The starting design is a 90-residue helical minibinder that lies with its third helix against 2-hydroxychromene-2-carboxylate isomerase from Rhodobacterales. All structures and binding changes described here are computed, and none is confirmed by measurement.

Target sequence: MSRLDFYLSPISPYSYLALPGLRALAEAQALDVVWKPLDLVALFRRTGGIPLGQRPQARQDYLLADIARQAKRLGLPIHAQPAHFPTNAAPASYAIIAAQKAVQKAGHQTGSGDMFALVEAVLAACWAEEKNIAEDAVVKAALAAAGFDPGLADSGLFTGAEIYGRNLEEAVQAGVFGVPSFVTEDGALFWGQDRLDDLADHLAGLQAGLPEGAG

Starting design: GLEEMLEILLEAAEELKEAIEEALEEVDKGNIPSVIRFEDPYEQIQDLIEDIKNAIKAGTAGKYAVAQFYTKLLELMFWDEDAKEQAARQ

Computed backbone of the complex, before any changes:
């Protein structure tokens, strides 16, 4: 399986909008998605980005219209201005990391929790269901819905916090400056849910260049 | 516990503040020009220290607040390490 690093934030609407296309691509090309939630405000500080609320009003207005437009195209439910936004993305991000560590430790065995289901549940909790993903109960419900022990929100907390910080540093070193971002094994960077077709073409080119081994 | 973790994080943050002050001196000398352009690490480490002190005083910090202090400390540690690596290349 080809590795794909996916840098995201639960409070990024475009990270939410990327999930259906990413799932389809991962299935079609047998991708091993490595989920790398990161501190988006800190990313902007490291890379010169401007947080949404500090941008000119016309850019904020365009974002709201575009989010609604893209959600409609994808058939995804969304509230462009959900009830609990902005919110603290760190608790849910820690849980995503803890769950990924648990799946990796289990060797991706049948009966492990489902990482796509978890990330979809977390982001849908914010963007579609208007829940506050900063709340422990919301985080634990998303874990449970995806087949994970909700106790991972406790037992994996400080490992999650550590890797969350490391994900930021790795992102900066890879040239990531916003989310969603996708980094391939050969270090190619694709930024935005509207770049999934370009990503697909790149990945197909990599697989075509390799000797046919698995058939 | 969480209170003990807060004391450990505070001590680490005070030590990191001194390292950041040294790194920023190197930026002021022109040795690390790219680091300062996009971030204020000195204000951030000062804010972190103050937030930890306030959490200790209040005695009410929850697990997620403590975990976020740890994340923030690490993020600033990585800034400091990157700055020192860039200075060493000069």

Along helix 3, binder K63 and Y64 engage target D136, and binder A67 and T71 meet target Y94. Farther on, binder F78 rests against target G165, R166 and E169, and binder D82 pairs with target R46. Helices 1 and 2 touch target F158 and R45, respectively.

The first design combines E39P and A67V, which are predicted to render the binder far less potent at binding the target. Originally, E39 in helix 2 touches target R45, while A67 nestles among target Y94, L157 and F158. The variant cannot be placed reliably. Proline may disrupt its helix, or branched valine may crowd a space suited to alanine.

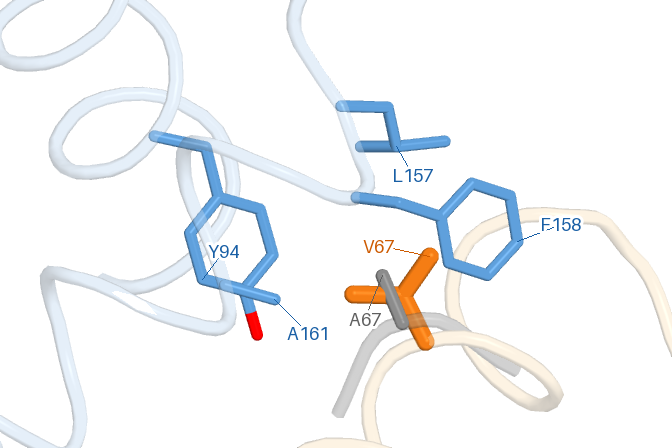
A67V beside target Y94, L157, F158 and A161, with the old side chain gray, the new one orange and target residues blue. The close-ups each come from a single predicted structure, whose polar contacts are dashed; the description keeps to bonds found in a majority of the models.

With T71V and E75F, the modelled binder appears to bind far less tightly. T71 hydrogen-bonds to target Y94 and the backbone of target A161, and E75 lies against target D39 and L168. No dependable pose emerges after the edits. Valine matches threonine in shape but lacks its hydroxyl, a plausible cost, although the bulky phenylalanine could also be responsible.

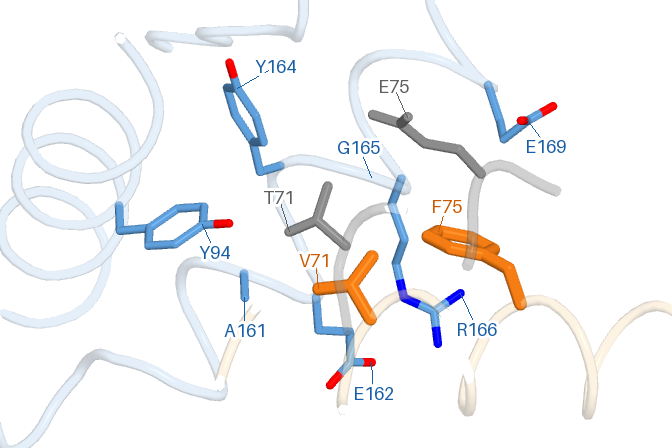
T71V and E75F with target Y94, A161, Y164, G165 and E169.

Binding with F38Y and F78R is predicted to hold, so the start remains the baseline. Position 38 in helix 2 gives up only a glancing contact. R78 still touches target E169, but loses the ring's other packing and brings a positive charge near target R166. The neighboring acid may partly offset that repulsion.

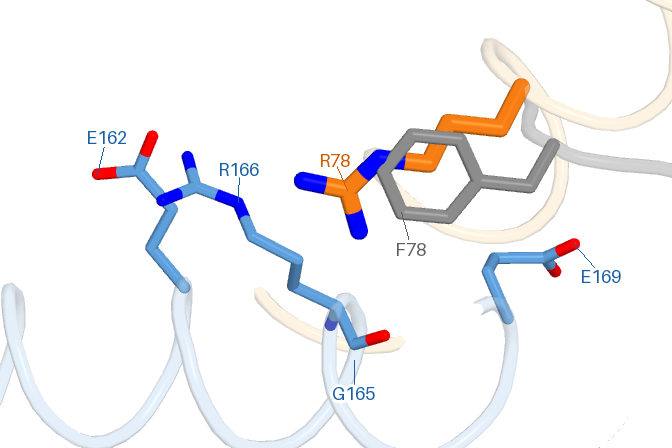
F78R with target E162, G165, R166 and E169.

The next design, K63R with Y64W, is computed to be far worse than the baseline. K63 forms salt bridges with target D136 and D154, while Y64 hydrogen-bonds to the same D136 and lies against target P91 and L157. The variant's placement is uncertain. Arginine keeps the charge but changes its geometry, and tryptophan trades the hydroxyl for bulk, so either could spoil a close polar fit.

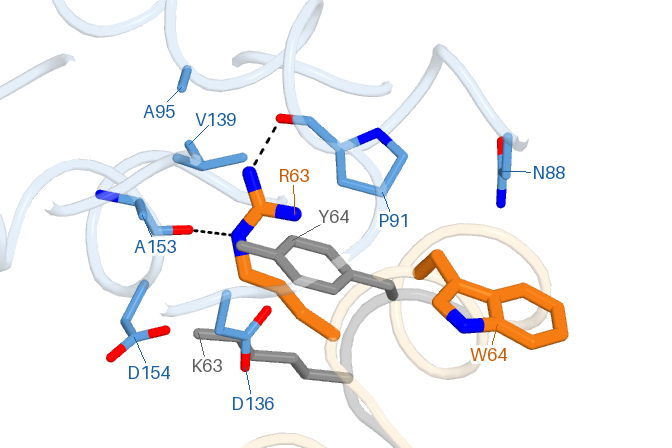
K63R and Y64W with target N88, P91, D136 and D154.

Versus the baseline, the variant with Q44R and Q68G is predicted to be the stronger binder. In helix 2, Q44 hydrogen-bonds to target R45, whereas R44 simply lies against it, like charge beside like. In helix 3, G68 surrenders glutamine's hydrogen bond to target N88 and only grazes target Y94. These contacts do not explain the gain, though removing a side chain might let the helix settle more comfortably. Both edits enter the baseline.

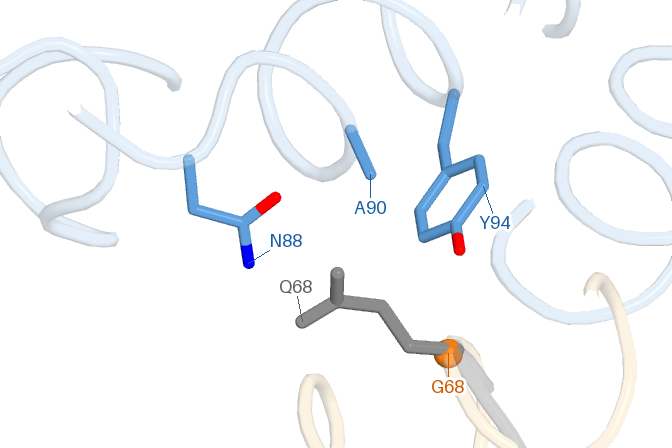
Q68G with target N88, A90 and Y94.

With E75Q and F78W, the modelled complex seems about as tightly bound, and neither edit is kept. Q75 removes a negative charge from beside target D39 and hydrogen-bonds to the backbone of target G165. W78 covers target E162, G165 and R166. Meanwhile, binder A67 loses its backbone hydrogen bond to target Y94 and its contact with target F158, so gains and losses may cancel.

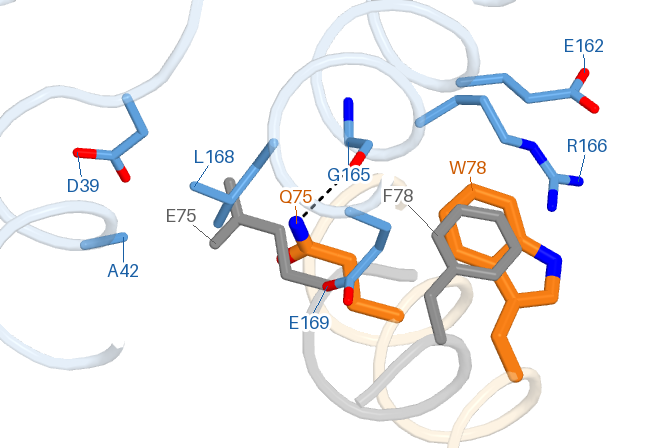
F78W and E75Q with target D39, E162, G165, R166 and E169.

L6F with F78W is expected to render the binder far less potent. Position 6 in helix 1 makes no lasting target contact as either residue. Here W78 retains only target E169, and binder D82 loses its salt bridge to target R46. The larger residue in helix 1 may shift the binder's own packing, but its effect is not isolated.

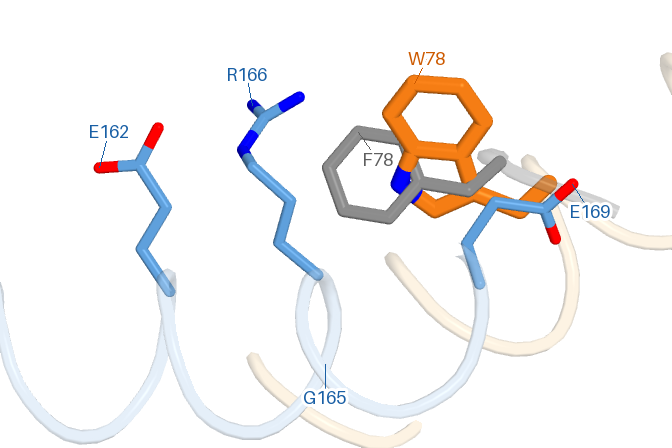
F78W with target E162, G165, R166 and E169.

With L73V and F78W, the binder appears in the model to bind more tightly. Position 73 in helix 3 has no persistent target contact before or after. W78 preserves the phenylalanine's packing against target G165, R166 and E169, and neighboring binder W79 now reaches target R45. The smaller valine may help the helix accommodate the larger ring, since tryptophan's outcome varies with the accompanying edit. Both edits are carried forward.

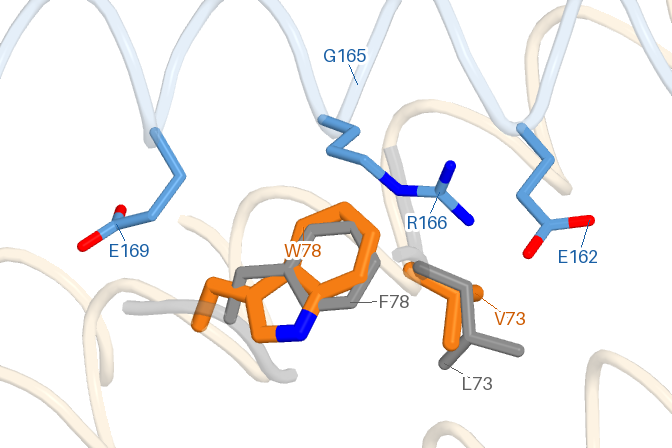
F78W and L73V with target E162, G165, R166 and E169.

Predicted binding with M5A and L74M worsens sharply. Shortening M5 removes helix 1's contact with target F158, while M74 touches target E162 as leucine does. Binder F38 picks up target T47 and G48, but binder W79 loses target R45 and binder D82 loses its salt bridge. Less hydrophobic cover for F158 and a shifted pose may both contribute.

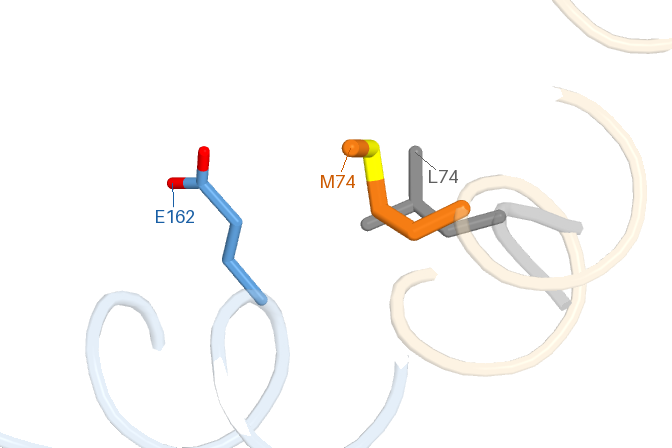
L74M beside target E162.

Set against the baseline, A67R with W78H gives a far worse prediction. The model finds no convincing arrangement for this pair. Arginine puts a long, charged chain where alanine fits against target Y94, L157 and F158, and histidine offers less surface than tryptophan near target G165. Crowding at position 67 would also fit the valine result, although neither edit is tested alone.

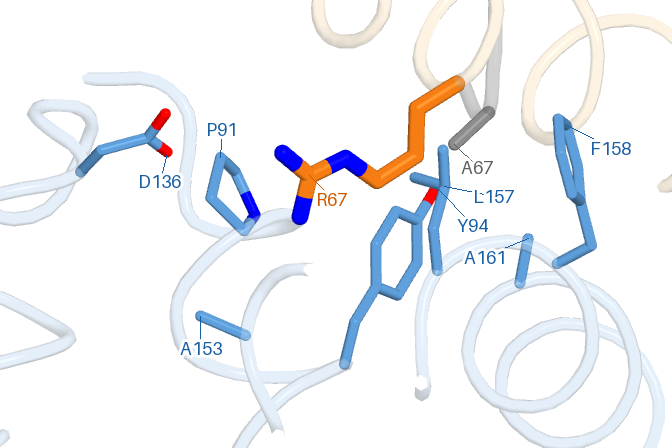
A67R with target Y94, L157, F158 and A161.

The variant with V66L and W78Y is predicted to be much weaker than the baseline. L66 keeps valine's contact with target F158, but adjacent binder A67 loses its own. Y78 makes no sustained contact where tryptophan spans target G165, R166 and E169. An aromatic ring alone, it seems, does not guarantee that packing.

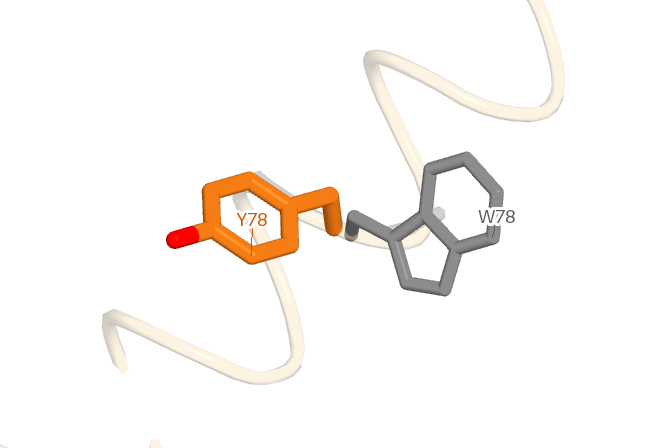
W78Y, with the old binder laid onto the new pose and no target residue near enough to draw.

With R44K and E75D, the computed complex seems far more loosely bound. Both edits preserve charge. K44 stays near target R45 but no longer packs against it, while the shorter D75 leaves target D39 and L168 and sits near another acid, target E169. Each position thus appears to keep an electrostatic cost while losing the packing that compensates for it.

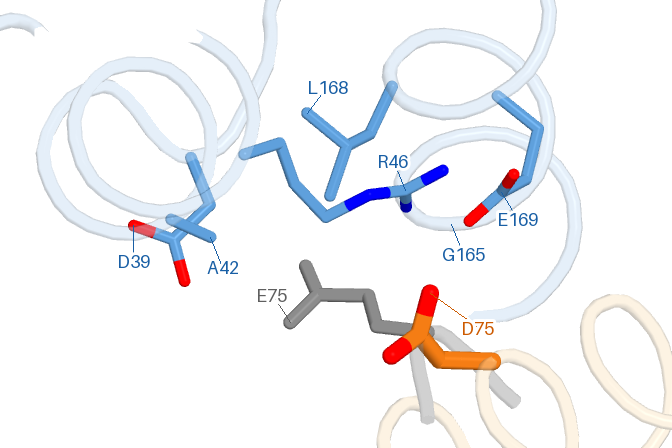
E75D with target D39, R46, L168 and E169.

R44M and D82E are predicted to render the binder less potent. Methionine removes the like-charge pairing with target R45, but loses the contact too. D82 makes a salt bridge to target R46 and a hydrogen bond to target Q173, and E82, longer by one methylene, keeps neither. Binder T71 also loses its hydrogen bond to target Y94, suggesting that the disturbance spreads.

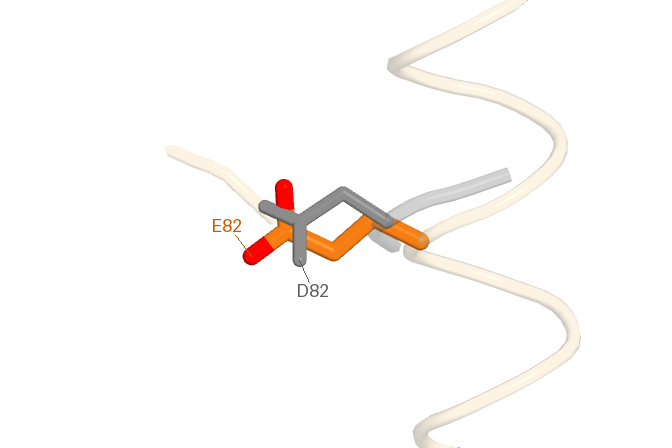
D82E, with the old binder overlaid on the new pose and no target residue within drawing range.

With G68A and T71N, the modelled binder appears to bind less tightly. A68, like glycine, only brushes target Y94. N71 keeps the hydrogen bond to the backbone of target A161, but lacks threonine's bond to Y94 and its packing against target Y164. Binder E75 also leaves target D39 and L168. Threonine's compact pairing of hydroxyl and methyl may suit this site, though alanine could share the responsibility.

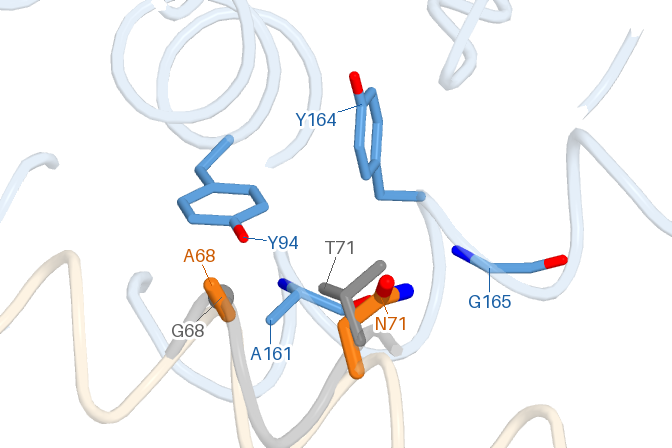
T71N and G68A with target Y94, A161, Y164 and G165.

Binding with W78N and D82E is expected to worsen greatly. Small, polar N78 scarcely reaches target E169, giving up the broad contact of the indole ring. E82 again fails to engage the target, and binder W79 loses target R45. This end of helix 3 seems to lose its packing and its polar anchor together.

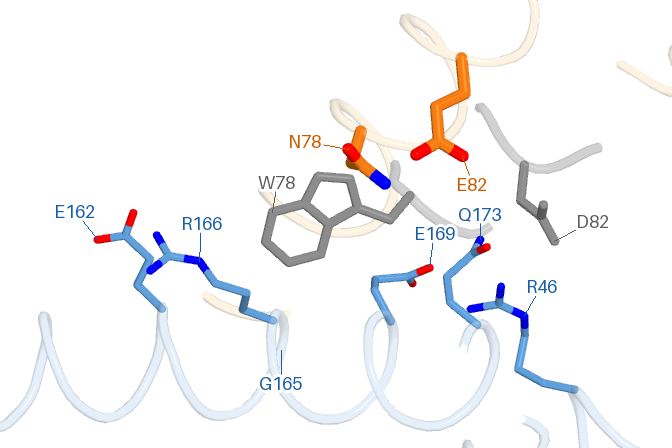
W78N and D82E with target R46, G165, R166, E169 and Q173.

The best design overall carries Q44R, Q68G, L73V and F78W. It is predicted to bind far better than the start, with a confidently modelled interface.

Final design: GLEEMLEILLEAAEELKEAIEEALEEVDKGNIPSVIRFEDPYERIQDLIEDIKNAIKAGTAGKYAVAGFYTKVLELMWWDEDAKEQAARQ

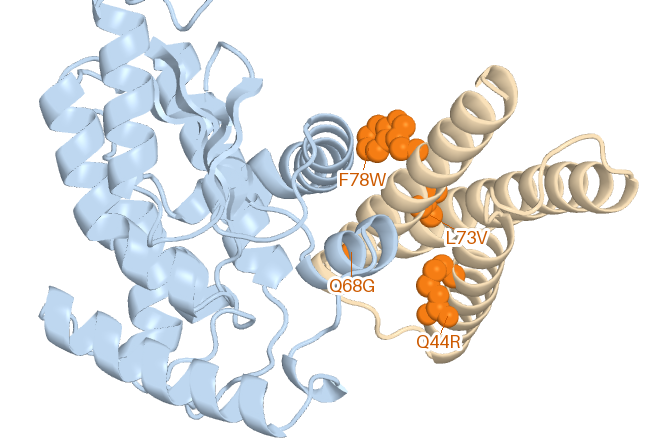
The whole final complex, with the target pale blue, the binder pale orange and side chains that differ from the start as orange spheres.

For this target, the predictions favor an interface carried by helix 3 and secured by polar contacts at both ends: binder K63 and Y64 at target D136, and a short acid, binder D82, at target R46 and Q173. Between them, they favor small residues at binder positions 67 and 68, threonine at 71, enough reach at 75, and hydrophobic cover for target F158 from binder M5, V66 and Y70. Binder W78 is favored together with V73, and R44 together with G68.

The predictions argue against bulk at binder positions 6 and 67, proline in helix 2, and glutamate at 82, and against assuming that an edit is harmless because it preserves charge. Since every edit comes with a partner, these preferences for individual positions remain inferences.